# Fitting a minibinder to an integrase domain-containing protein

How can a small protein grip a surface where leucines lie among glutamates and arginines? Nonpolar patches favor burial, while charged groups need water or a polar partner. This site, on an integrase domain-containing protein from Gammaproteobacteria, poses both problems across its helices and a neighboring loop.

Target sequence: IGARVGQIYFGVSELGWVKIQSALTPDAGAILEMQRALGLRAIEAIRSGQADTLLRLHRELTERGCARVFDGTKGARPRLVHPADVGRALAAVQRALEILEASGRRYLLARAEGAETTGLKQATKVYSDLCSRAKIQSHAARYAFAEERMQAYRNEGLSQREARIATSLDLGHGDGRGRYVASVYVRNG

Starting binder, 65 residues: SIREKMIEILPKMSNDELEKLYFEIYEFLRKNKGDSPEVKVMRAFLRLVRKFILERAERSARESQ

The two are predicted to dock like this:
């Protein structure tokens, strides 16, 4: 499992992901898998762990092969995520729904004592602690998504630069074209 | 049986009705913890309703392509 830190985010095998998830509670593992499959920030995956959001994600992935993410995003600004593996994304969302339904909770993530998470800081801390115990930084899931998405864009014929820009948009690194242009004009004007 | 009645009724429900039913069962389960026979039946119903919602969405997506 991910032997070296500097490259660890891109070197974790699928067997390594399975072992990491088996060390997590089912709810935390489902959140990590959503991060891996959809390129979500931890806070985005945690906030998306609600039945109405999960049903919407599944519908959008099914209908369009991409999905809007806005729960937990910067400034509540939506972005489209284009998974290279739509089947994995659908499975991740369906697994999250199944765990949530079995739990009977409003939110997917539970505290260690079984109490529902009521605040963003509490949910994030619980998830961070669980990931740390499984010896993974949750953002490694986003980097694995990015690596996969980059490669798929390159295989589709995009240049390295084009693939990097498209992947950056999927990850929510801002509206590079609009914000980049506005930033340049403000600096120069 | 109740299961047979659900299988007969669900195909006739609109998408809005299916989602409303899903969340009604979901809220029942949030308020009724445990493993009583009633709770187990309602969990099975929740999964069945979800299956109809998801499969109908898949069918609609194929027909629109």

All structures and binding outcomes here come from computation, not experiment. Each mutant is made from, and compared with, the working design, meaning the best so far.

## 1. Y26F/L48V

Q: Would adopting Y26F/L48V improve predicted binding over the starting design?

A: Yes, greatly, and it becomes the working design. On binder helix 2, F26 keeps the tyrosine's packing against target A51 and L100 but loses its hydrogen bond to the R105 backbone. Position 48, on helix 3, has no steady target contact before or after. Phenylalanine may suit the nonpolar patch, but the contacts do not explain the gain, and neither change is tested alone.

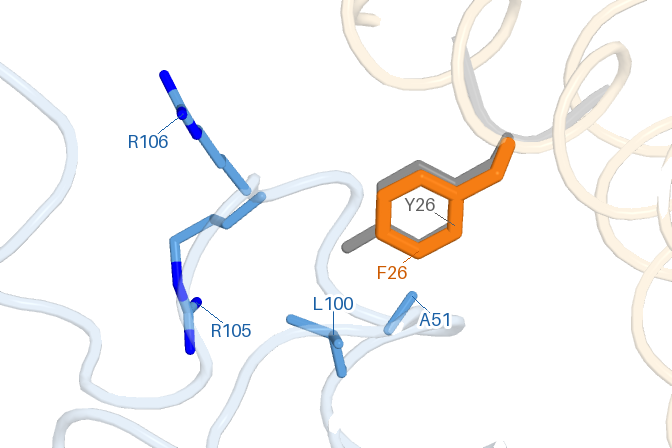
Y26F near target A51, L100, R105 and R106, with the old side chain gray, the new one orange and target residues blue. Each close-up shows one of several predicted models, with close polar atoms joined by dashes; the text follows the consensus of the predictions, so the two can differ.

## 2. Y22W/R50L

Q: Is Y22W/R50L predicted to bind more strongly or more weakly?

A: Much more weakly, with no reliable pose. In the working design, binder Y22 (helix 2) lies against target L55 and hydrogen-bonds to E101, while R50 (helix 3) packs against L97 and forms salt bridges with E98 and E101. Tryptophan lacks the hydroxyl and leucine the charge, so either could be responsible.

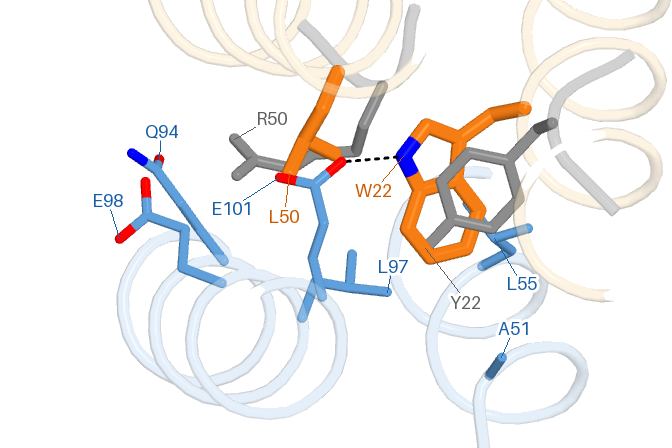
Y22W/R50L with target L55, L97, E98 and E101.

## 3. R50Q

Q: Should R50Q bind worse than the working design?

A: Yes, far worse by prediction, and the model cannot place it confidently. Glutamine is polar but shorter than arginine and neutral. This lone change suggests that target E98 and E101 favor a long, positively charged partner.

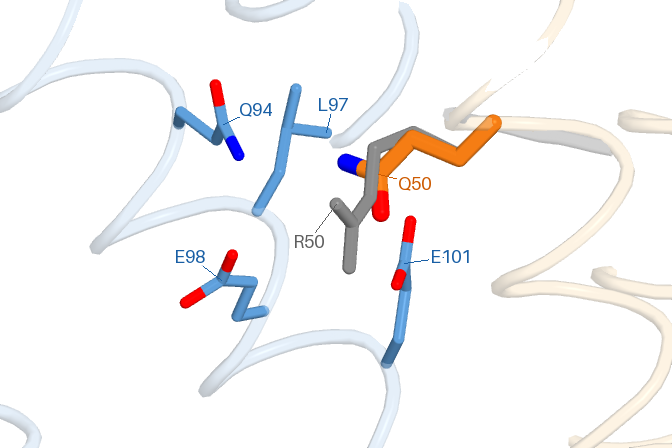
R50Q laid onto the earlier design's pose, near target L97, E98 and E101.

## 4. L46R/R50Y

Q: Is L46R/R50Y a predicted gain or loss for binding?

A: Seemingly a large loss, leaving the pose uncertain. Binder L46, a helical turn from R50, ordinarily rests against target E101. An arginine there apparently cannot make up for a neutral tyrosine at 50, though it may also do harm of its own.

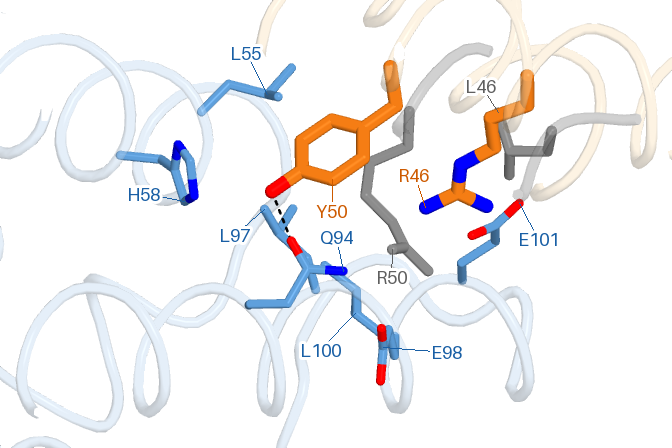
L46R/R50Y with target L97, E98, L100 and E101.

## 5. E19D/R30E

Q: Does E19D/R30E make a better or a worse binder in the model?

A: A much worse one, with no dependable placement. On binder helix 2, E19 forms a salt bridge with target R59, and R30 packs against loop residues R105 and R106. Aspartate shortens the reach of the first. Glutamate at 30 looks complementary to those arginines, yet the pair fails, and the blame cannot be divided.

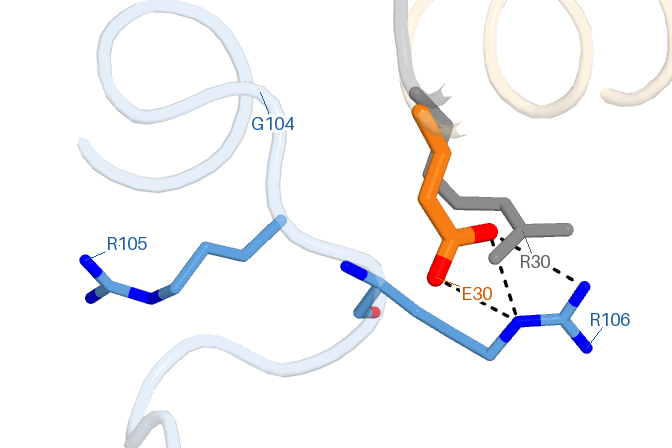
R30E beside target G104, R105 and R106.

## 6. F26R/R43M

Q: What happens to predicted affinity with F26R/R43M?

A: It holds about steady, so the working design stays. Binder R26 keeps the packing against target A51 and L100, presumably through its hydrocarbon stem, and hydrogen-bonds to the R105 backbone. However, binder R30 loses its hold on R105 and R106, and K33 its hydrogen bond to the G104 backbone, which may offset that. Position 43, on helix 3, only grazes E101 and A102 either way.

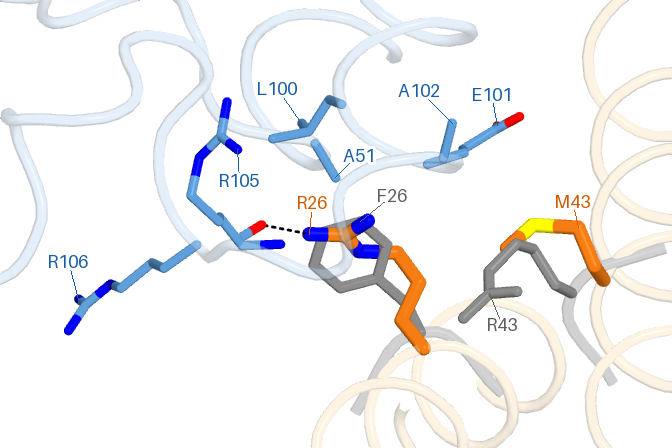
F26R/R43M with target A51, L100, E101, A102 and R105.

## 7. F23N/R43H

Q: Would switching to F23N/R43H improve modelled binding?

A: No, it is a major setback, and no trustworthy pose emerges. Binder F23, on helix 2, covers target A51, D52 and L55, which small, polar asparagine would do poorly. Since R43 hardly reaches the target, losing the ring is the likelier cause.

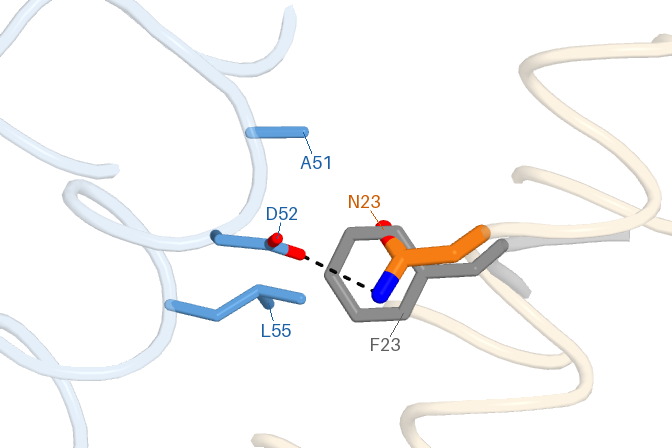
F23N against target A51, D52 and L55.

## 8. A57Y

Q: Is A57Y expected to bind more strongly or more weakly?

A: Much more strongly, and it becomes the working design. On binder helix 3, alanine only brushes target T62, whereas tyrosine packs against R59 and T62, probably filling unused space. Binder A61 also gains contact with E63. The salt bridge from binder E19 to R59 disappears, so it seems dispensable here.

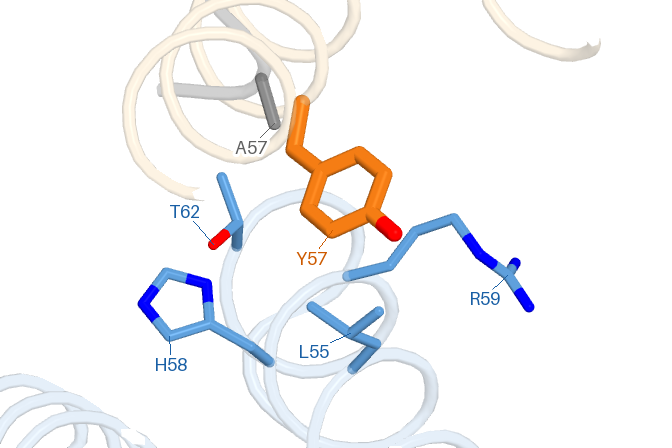
A57Y with target L55, H58, R59 and T62.

## 9. Y22F

Q: Should Y22F bind worse than the working design?

A: Yes, the prediction is far worse. The binder's ring still sits against target L55 and E101, but the hydrogen bond to E101 is gone. Only the hydroxyl differs, so it probably matters by giving that carboxylate a partner.

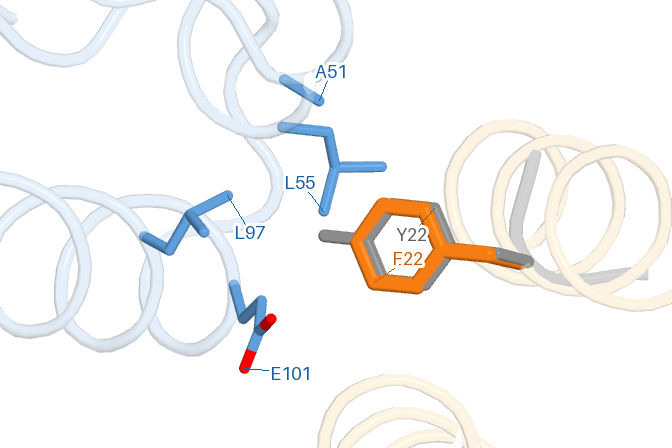
Y22F with target A51, L55, L97 and E101.

## 10. S60N

Q: Is S60N a computed gain or loss for binding?

A: Seemingly neither, and S60 stays. Near the end of binder helix 3, serine and asparagine alike make only glancing contact with target E63, consistent with a tolerant edge position.

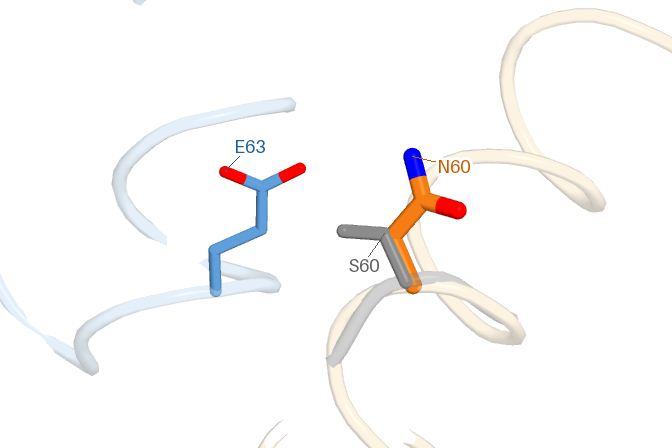
S60N beside target E63.

## 11. F23D/F26M

Q: Does F23D/F26M make a better or a worse binder in the model?

A: A worse one. Binder D23 loses steady contact with the target, plausibly because a short acid suits neither L55 nor the like-charged D52. M26 keeps L100 but trades A51 for E101 and G104, and R30 leaves R105 and R106. New packing of binder Y22 on A51, I53 on L55 and Y57 on H58 evidently does not compensate.

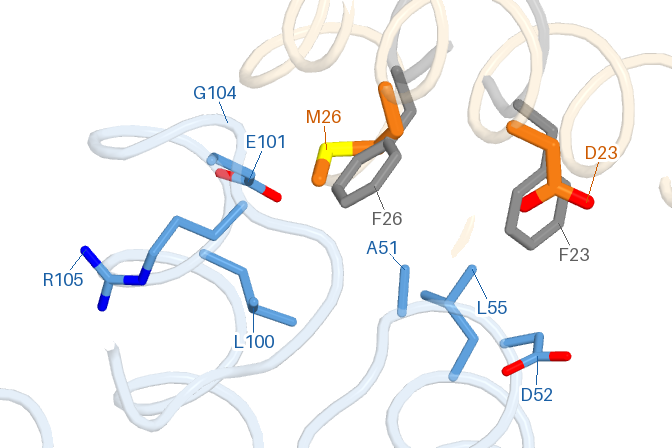
F23D/F26M with target A51, D52, L55, L100, E101 and G104.

## 12. R50M/L54V

Q: What happens to predicted affinity with R50M/L54V?

A: It falls sharply, and the pose becomes unreliable. Methionine at binder position 50 offers a long chain for target L97 but no charge for E98 and E101. Valine shortens L54, the helix 3 residue that meets target H58. The lost charge could suffice, leaving valine's part unknown.

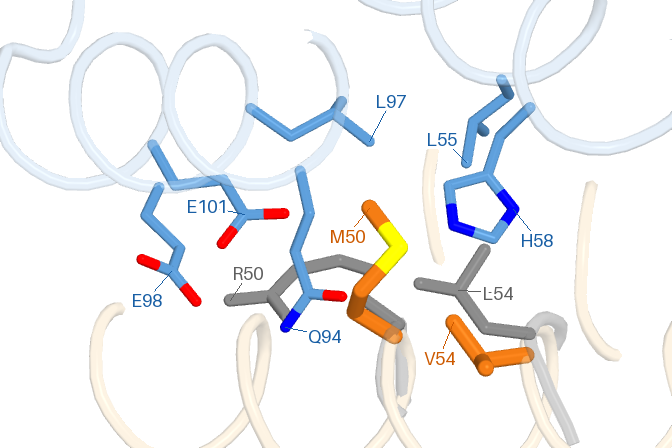
R50M/L54V laid onto the earlier design's pose, near target H58, L97, E98 and E101.

## 13. R50D

Q: Would moving to R50D improve predicted binding?

A: No, it is a severe setback, without a credible pose. The binder trades its salt bridges for a short acid that would likely repel target E98 and E101.

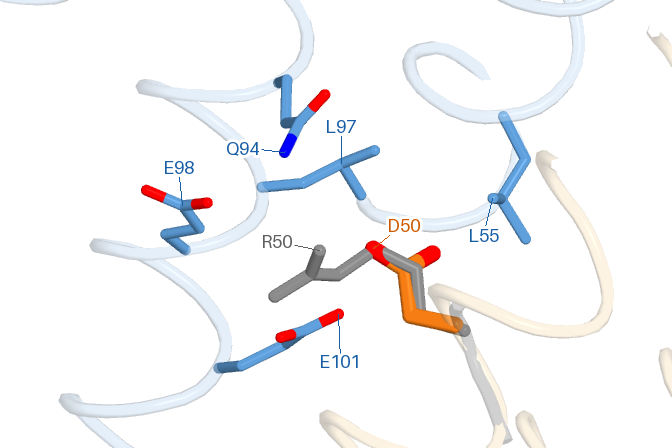
R50D laid onto the earlier design's pose, near target L97, E98 and E101.

## 14. F23W/K33Y

Q: Is F23W/K33Y predicted to bind more strongly or more weakly?

A: Far more weakly, with its placement unresolved. Tryptophan may be too bulky where binder F23 meets target A51, D52 and L55. Replacing K33, in a binder loop, may also disrupt its hydrogen bond to the target G104 backbone. The two effects cannot be separated.

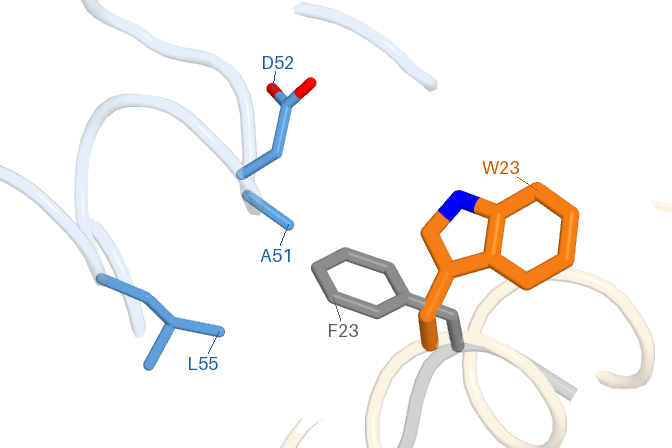
F23W against target A51, D52 and L55.

## 15. M42K/L54F

Q: Should M42K/L54F bind worse than the working design?

A: No, it is predicted to bind better and is kept. Binder F54 retains leucine's contact with target H58 and extends to Q94 and L97. Binder Y57 gains packing on H58 and a hydrogen bond to the L55 backbone, and S60 now hydrogen-bonds to E63. Position 42, on helix 3, makes no lasting target contact as either residue, so the larger ring is the likelier contributor, though it is not tested alone.

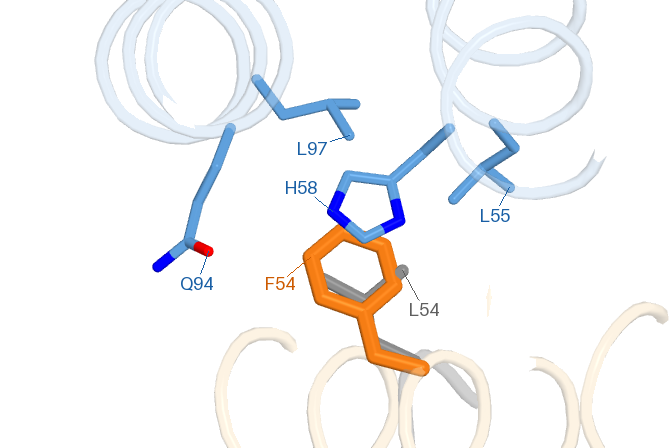
L54F with target L55, H58, Q94 and L97.

## What this target wants

The best design carries Y26F/M42K/L48V/L54F/A57Y. Its modelled interface is confident, and it is predicted to bind far better than the start.

Final sequence: SIREKMIEILPKMSNDELEKLYFEIFEFLRKNKGDSPEVKVKRAFLRVVRKFIFERYERSARESQ

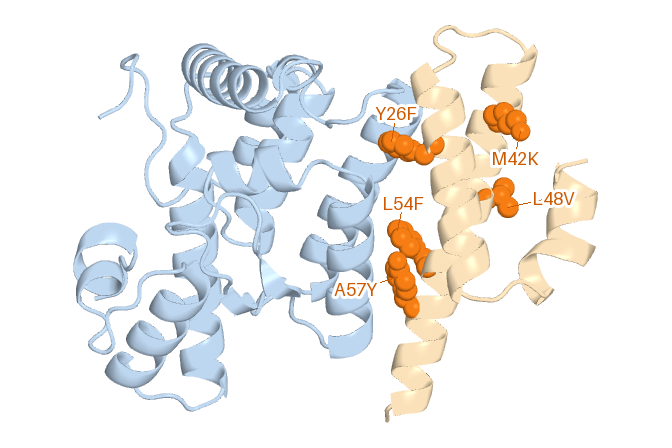
The final complex, with the target pale blue, the binder pale orange and side chains that differ from the start as orange spheres.

The predictions favor polar partners for target E101: a tyrosine hydroxyl at binder position 22 and an arginine at 50, with L46 packed alongside.

They also favor aromatic cover. Binder F23 lies over target A51, D52 and L55, and F26 over A51 and L100, although a mutant with arginine at 26 is comparable. F54 spans H58, Q94 and L97, and Y57 covers H58, R59 and T62. At the edges, binder R30 and K33 meet the target loop, while E58, S60 and A61 meet T62 or E63.

On this evidence, avoid removing the hydroxyl at 22 or placing a neutral or acidic residue at 50. Be wary of small polar residues or tryptophan at 23, and of reversing the charge at 30, though these are tested only alongside other changes.